Designing a nanobody against a Dps family protein

A glutamate on one of the target's helices is the most distinctive residue of this site, ringed by hydrogen bonds from the nanobody's CDR2 loop. The target is a DNA-binding ferritin-like protein of the Dps family, from Bacilli. All structures and binding outcomes here are predictions, with no experimental measurements behind them.

Target sequence: MENKRSLLDCMLGLEEKKVWKAMEARAKELPESYYEDYKALQKYLWISGTGEWEQSKLIFNGLLDLLEELAAEGRQLTDVTGPDVAAFCDELAENKDWRDKYRQKLNKSVKLEEI

Starting nanobody: QVQLVESGGGLVQAGGSLRLSCAVSGRDFSRRAMGWFRQAPGKEREFVATISAGGVGKLYADSVKGRFTISRDTAKNMVFLQMNSLKIEDTALYYCAVAKENLSFRFSPERGYAYWGQGTQVTVSS

The predicted pose of the binder on its target:
Amino acid sequence: MENKRSLLDCMLGLEEKKVWKAMEARAKELPESYYEDYKALQKYLWISGTGEWEQSKLIFNGLLDLLEELAAEGRQLTDVTGPDVAAFCDELAENKDWRDKYRQKLNKSVKLEEI
Amino acid sequence: QVQLVESGGGLVQAGGSLRLSCAVSGRDFSRRAMGWFRQAPGKEREFVATISAGGVGKLYADSVKGRFTISRDTAKNMVFLQMNSLKIEDTALYYCAVAKENLSFRFSPERGYAYWGQGTQVTVSS
Repeated sequence: MENKRSLLDCMLGLEEKKVWKAMEARAKELPESYYEDYKALQKYLWISGTGEWEQSKLIFNGLLDLLEELAAEGRQLTDVTGPDVAAFCDELAENKDWRDKYRQKLNKSVKLEEI
Repeated sequence: QVQLVESGGGLVQAGGSLRLSCAVSGRDFSRRAMGWFRQAPGKEREFVATISAGGVGKLYADSVKGRFTISRDTAKNMVFLQMNSLKIEDTALYYCAVAKENLSFRFSPERGYAYWGQGTQVTVSS
């Protein structure tokens, strides 16, 4: 497995590293089996190439939200994903809705000049 | 002008089946999780089932597991609930809902879902 800290040091700036560390700290508060699930999901998504930091940030925060809810209810990740956990991850990686707010911001910026 | 419209409810005998539908209009929510919730008289709204945006992730309340099936038609912006082997305890107002956040699969109602329908009544008689 590629060392995520080393890769982040080469690929991300200071503010992005702070966000990554905050997500890791949040993950470590999970019960052990859920933390192990998170790390497995994170590794798969990183290797398979989510492609974008903004997308990765949204996916990992969403996975933490899910795992926290599952842990609180005593439910397992496979109760949600079924046996093909990778298919669930692939679905997350293919979703590009994270761009919508940036699209709206661009469209508003261009339109504000004509009144 | 986001609207969620449930349909397919009605009166059915115990052991019977119903299929609920939820049509979503006003915005494209094909990339958000959707869910079904229910509320019996005098009780709090409870989770029934939820489905991820692409349909791979699904979760059911223990009380309906094996009897209910959630599905969706992403192209038509619809979600469905097939209810088999209905019990008197399934009597409730059934709501569909759209998740608050993109890329999140959630199942708690007040924390996870932003848009709600008016509900469709399901009444199961003995």

Numbering runs sequentially along each chain, without an antibody numbering scheme. The glutamate is the target's Glu91. Nearby, CDR3 covers a hydrophobic patch around the target's Leu66 and Phe88, while CDR1 meets its Asn95 and Asp97. Each mutant is made from the best design so far, called the baseline, and compared with it.

What does G55N/S104L do? The binder's Gly55, in CDR2, makes a backbone hydrogen bond to Glu91, and its Ser104, in CDR3, only grazes the target's Gly62.

Result: The mutant comes out far behind in the prediction. Asn55 keeps the bond and Leu104 packs against the target's Gly62, Leu63 and Leu92, but other CDR3 contacts with Asp97, Glu69 and Leu70 disappear. The leucine may displace its loop, though the asparagine could also be responsible.

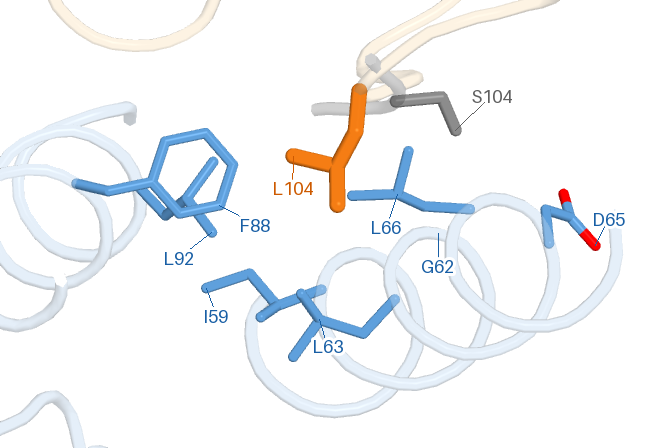
S104L near the target's Gly62, Leu63 and Leu92, with the old side chain gray, the new one orange and target residues blue. In every panel, a dashed line is a polar contact in that particular model; only those that persist from model to model count as bonds in the text.

How does R31Q/F105Y fare? Arg31 in CDR1 lies against the target's Asn95 and Asp97, its backbone bonded to Asn95. Phe105 in CDR3 rests on the target's Leu66, Val80 and Phe88.

Result: Predicted affinity is essentially unchanged, and the baseline stays. Gln31 adds hydrogen bonds to Asn95 and the target's Lys96 backbone, while Tyr105 keeps Leu66 and Phe88 but loses Val80. Both changes may be tolerated, or their effects may cancel.

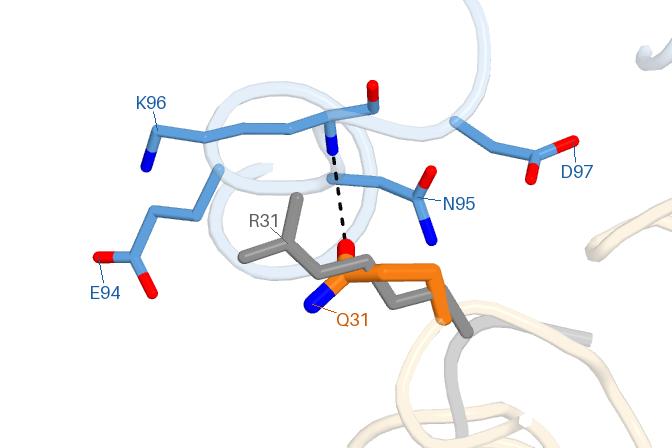
R31Q beside the target's Asn95, Lys96 and Asp97.

What happens with G54K? The binder's Gly54, in CDR2, meets Glu91 through a backbone hydrogen bond.

Result: The change is predicted to destabilize the complex. Lys54 packs against Glu91 and forms a salt bridge with the target's Glu94, but the binder's Gly55 loses its bond to Glu91, and packing on Asn95 is reduced. An exposed salt bridge probably repays too little for that disturbance.

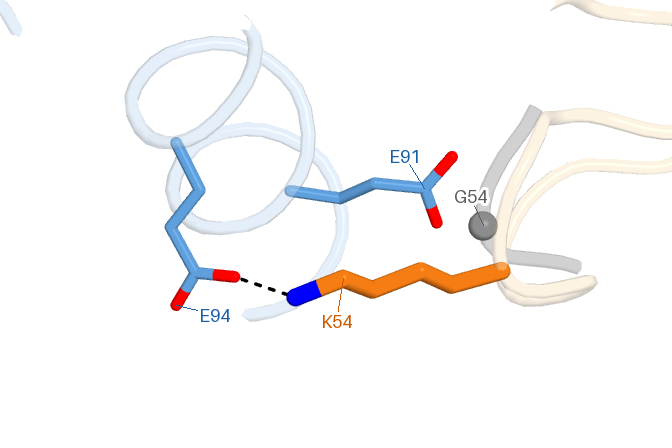
G54K with the target's Glu91 and Glu94.

What is the effect of L103N? Leu103 in CDR3 packs against the target's Leu58, Asn95 and Trp98.

Result: Predicted affinity increases, and this mutant becomes the baseline. Asn103 sits against the target's Ile59 and Asn95 and hydrogen-bonds to the backbone of Leu92. Despite the hydrophobic neighbors, the spot seems to suit a small amide that can reach the target's main chain.

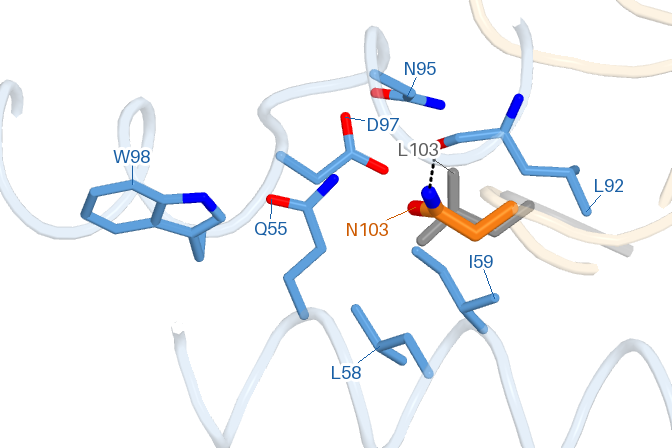
L103N among the target's Leu58, Ile59, Leu92, Asn95 and Trp98.

How does G54A/N102S compare? The binder's Gly54 bonds to Glu91 through its backbone, and Asn102 in CDR3 hydrogen-bonds to the target's Asp97.

Result: The predicted effect is positive, so both changes join L103N in the baseline. Ala54 adds packing on Glu91, and the neighboring Ala53 gains a backbone bond to it. Ser102 keeps a bond to Asp97 and packs against Asp97 and Trp98, while the binder's Arg32 replaces Arg31 in a salt bridge with Asp97. Compact side chains may allow a closer fit, but neither change can be credited alone.

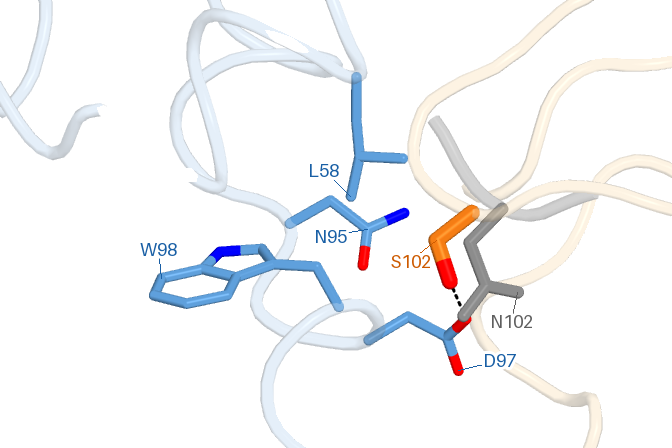
N102S next to the target's Asp97 and Trp98.

What follows from S104Y? The binder's Ser104 makes only glancing contact with the target's Gly62 and Leu92.

Result: Predicted affinity decreases sharply. Tyr104 packs on Gly62, but the binder's Ser102 and Asn103 lose hydrogen bonds to Asp97 and Asn95, and Phe105 leaves Leu66. There is probably too little room here for a bulky side chain, which also fits the earlier leucine mutant.

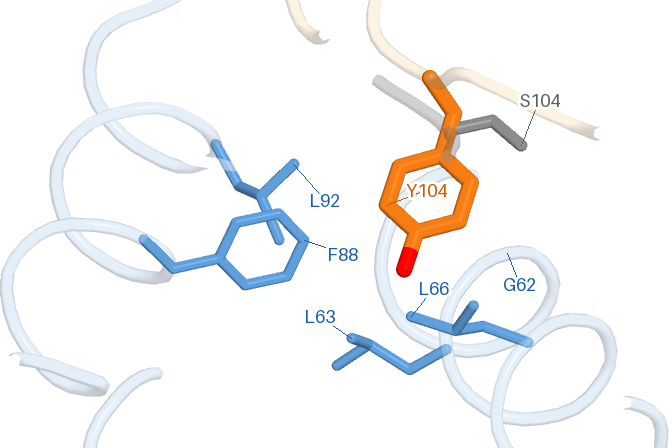
S104Y facing the target's Gly62, Leu66 and Leu92.

What does A54G/F107Y do? The binder's Ala54 packs against Glu91. Phe107 in CDR3 lies across the target's Leu66, Glu69, Leu70, Glu73 and Arg75.

Result: This pair is predicted to destabilize the complex greatly. Gly54 gives up the packing on Glu91, and Tyr107 gains a bond to the Glu69 backbone but loses Leu66. The binder's Ser108 also loses its bond to Glu69. The missing methyl, a ring shifted by its hydroxyl, or both could explain the loss.

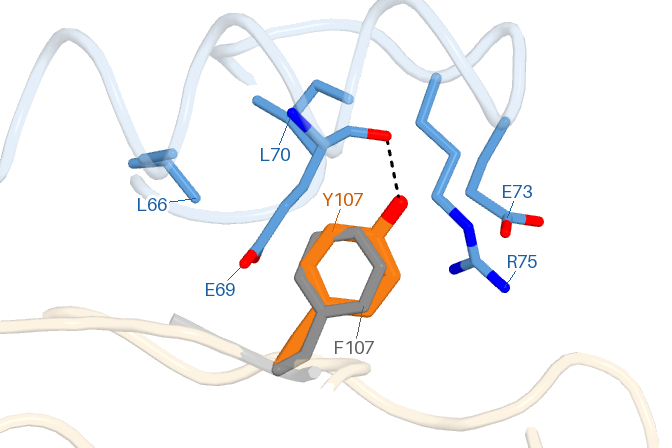
F107Y against the target's Leu66, Glu69, Leu70, Glu73 and Arg75.

How does S102W/N103L fare? The binder's Ser102 hydrogen-bonds to the target's Asp97, and Asn103 to the backbone of Leu92 and Asn95.

Result: The predicted effect is strongly negative. Trp102 spreads over the target's Leu58, Ile59, Leu92, Asn95 and Asp97, and Leu103 touches Gly62 and Leu92. The hydrogen bonds are gone, and the binder's Phe107 loses Leu66 and Leu70. Added hydrophobic bulk seems a poor trade for polar anchors that may position the loop.

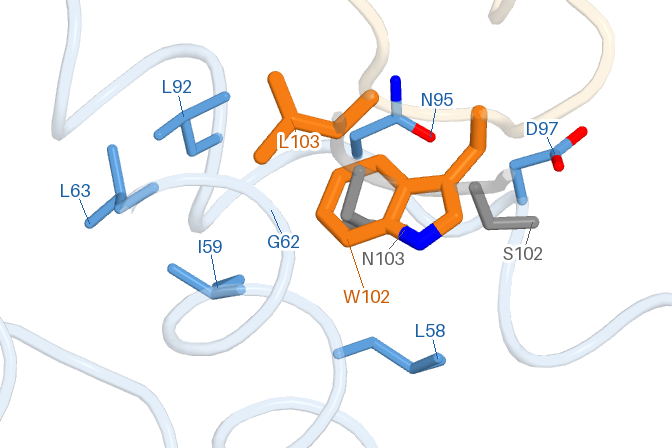
S102W/N103L among the target's Leu58, Ile59, Leu92, Asn95 and Asp97.

What happens with K58N/R106N? Lys58 in CDR2 pairs backbone to backbone with the target's Val80. Arg106 in CDR3 forms salt bridges with the target's Asp65 and Glu69.

Result: The mutant comes out behind in the prediction. Asn58 preserves the backbone bond, but Asn106 hardly reaches the acidic pair. The binder's Arg111 picks up Asp65, though it also nears the target's like-charged Arg26. Losing the Arg106 salt bridges is the likelier cause, although the changes are not tested separately.

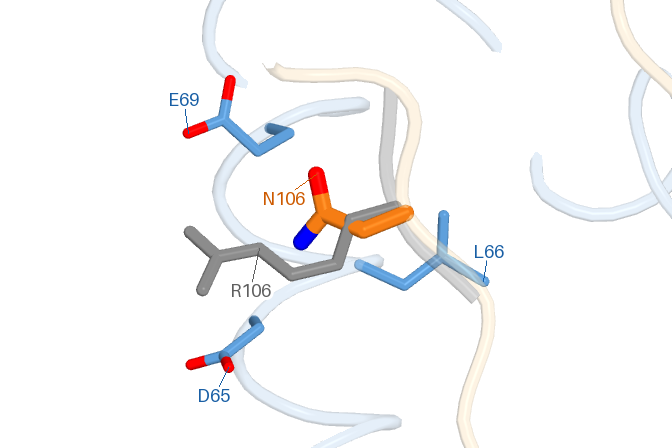
R106N beside the target's Asp65, Leu66 and Glu69.

What is the effect of A53G? Ala53 in CDR2 makes a backbone hydrogen bond to Glu91.

Result: The mutant comes out about level in the prediction and is not kept. Gly53 makes the same bond, which needs no side chain. The binder's Arg31 and Arg32 lose salt bridges to the target's Asp100 and Asp97, suggesting that these contribute little.

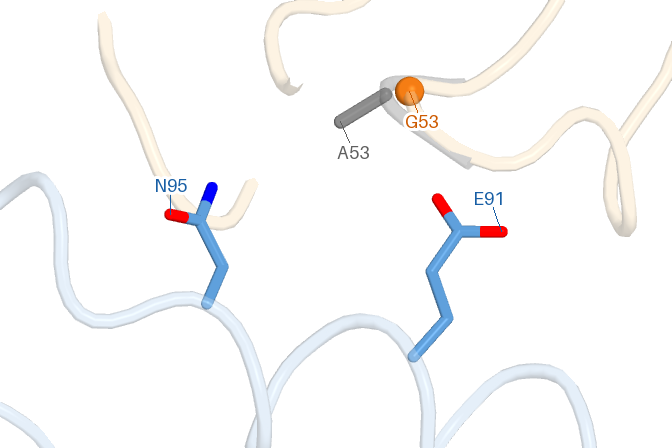
A53G near the target's Glu91 and Asn95.

How does S52T/G57D compare? In CDR2, Ser52 hydrogen-bonds to Glu91, and Gly57 lightly brushes the target's Val80, Phe88 and Glu91.

Result: Predicted affinity decreases steeply, and the mutant has no reliable modelled position on the target. An aspartate could crowd this space and repel Glu91, or threonine's extra methyl could upset the hydrogen bond, but no contacts are available to tell.

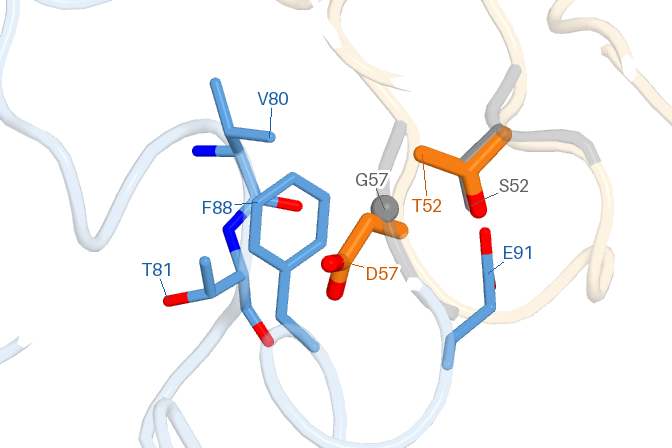
S52T/G57D, laid onto the baseline's pose, with the target's Val80, Phe88 and Glu91.

What follows from F105G? The ring of the binder's Phe105 sits on the target's Leu66, Val80 and Phe88.

Result: The change is predicted to destabilize the complex severely, and no convincing bound arrangement emerges. Glycine probably leaves the hydrophobic patch unfilled and loosens CDR3. The earlier tyrosine mutant, which keeps a ring here, fits this reading.

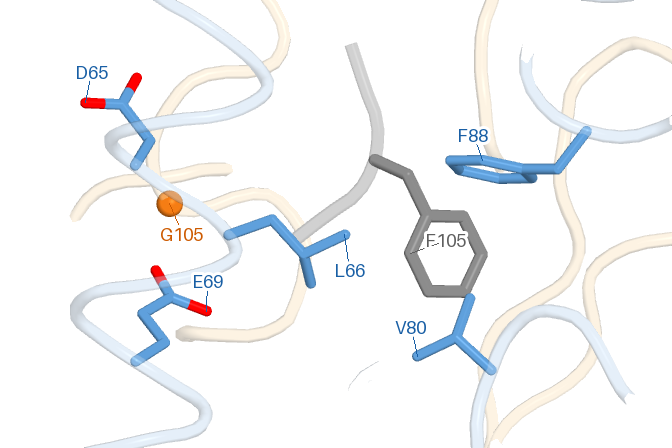
F105G, laid onto the baseline's pose, by the target's Leu66, Val80 and Phe88.

What does R31K/A53G do? The binder's Arg31 bonds to the target's Asn95 through its backbone, packs on Asp97 and forms a salt bridge with Asp100. Its Ala53 bonds to Glu91.

Result: The predicted effect is about neutral, leaving the baseline in place. Both backbone bonds survive, and Lys31 packs on Asn95 and Asp97 without the Asp100 bridge. As with glutamine, position 31 appears to accept another long polar side chain.

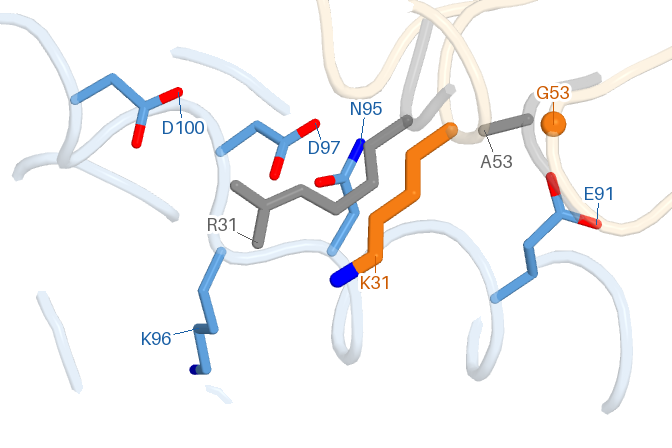
R31K/A53G with the target's Glu91, Asn95, Asp97 and Asp100.

How does G55N/L59G fare? The binder's Gly55 now just skims Glu91, while Leu59 in CDR2 packs against the target's Arg75, Asp79 and Val80.

Result: The mutant falls far behind in the prediction, with no dependable placement on the target. Removing the leucine plausibly strips away useful packing, but Asn55 could also strain the CDR2 turn.

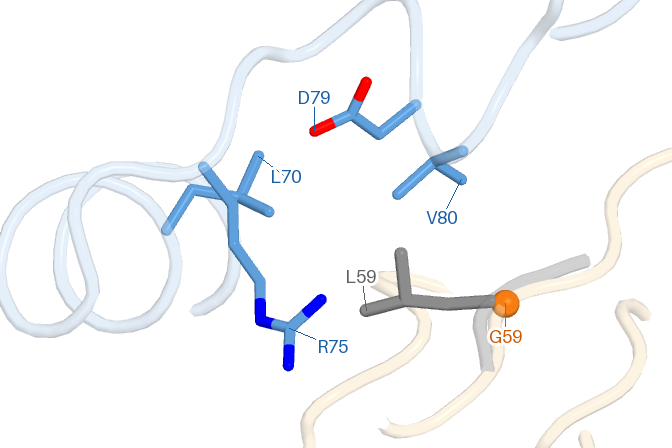
L59G, laid onto the baseline's pose, near the target's Arg75, Asp79 and Val80.

What happens with G55N/S102K? The binder's Gly55 lies at the edge of Glu91, and its Ser102 bonds to the target's Asp97 and packs against Trp98.

Result: The predicted effect is large and negative, and the bound arrangement is uncertain. Lysine may be too long for serine's niche, despite the acids nearby. However, every mutant carrying G55N comes out far behind, and that change is never tested alone.

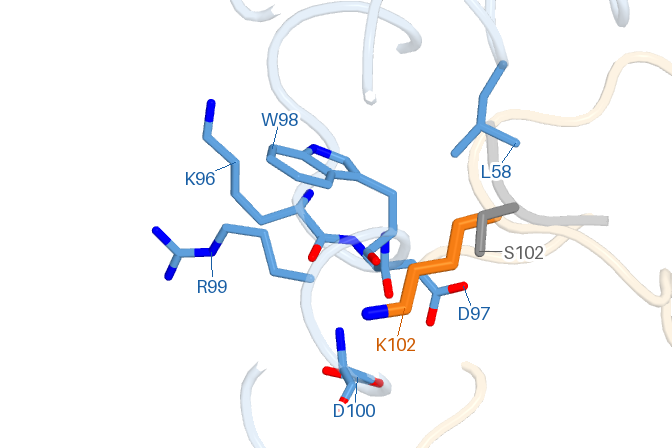
S102K, laid onto the baseline's pose, beside the target's Asp97, Trp98 and Asp100.

The best design overall carries G54A/N102S/L103N. It comes out far ahead of the start in the prediction, with a confidently modelled interface.

Final nanobody: QVQLVESGGGLVQAGGSLRLSCAVSGRDFSRRAMGWFRQAPGKEREFVATISAAGVGKLYADSVKGRFTISRDTAKNMVFLQMNSLKIEDTALYYCAVAKESNSFRFSPERGYAYWGQGTQVTVSS

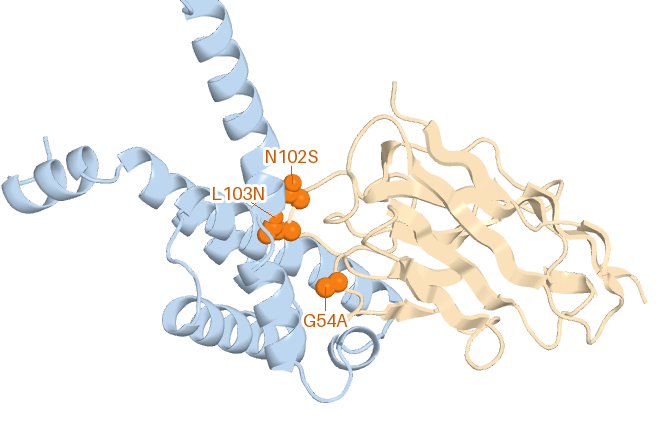
The whole final complex, with the target pale blue, the binder pale orange and side chains that differ from the start as orange spheres.

For this target, the predictions favor a compact CDR2 that surrounds Glu91 with hydrogen bonds, with serine at binder position 52, alanine at 54 and leucine at 59 lying against the target's Val80. In CDR3 they favor small polar residues at 102 to 104, especially an asparagine at 103 that reaches the target's backbone. Beyond these, they favor an aromatic ring at 105 on the hydrophobic patch, arginine at 106 for Asp65 and Glu69, and phenylalanine at 107 over Leu66 and Leu70. Positions 31 and 53 look more forgiving.

The clearest things to avoid are lysine at 54, bulk at 104 and loss of the ring at 105. Large residues at 102 and replacements for the glycines at 55 and 57 also look risky, though that evidence comes only from paired changes.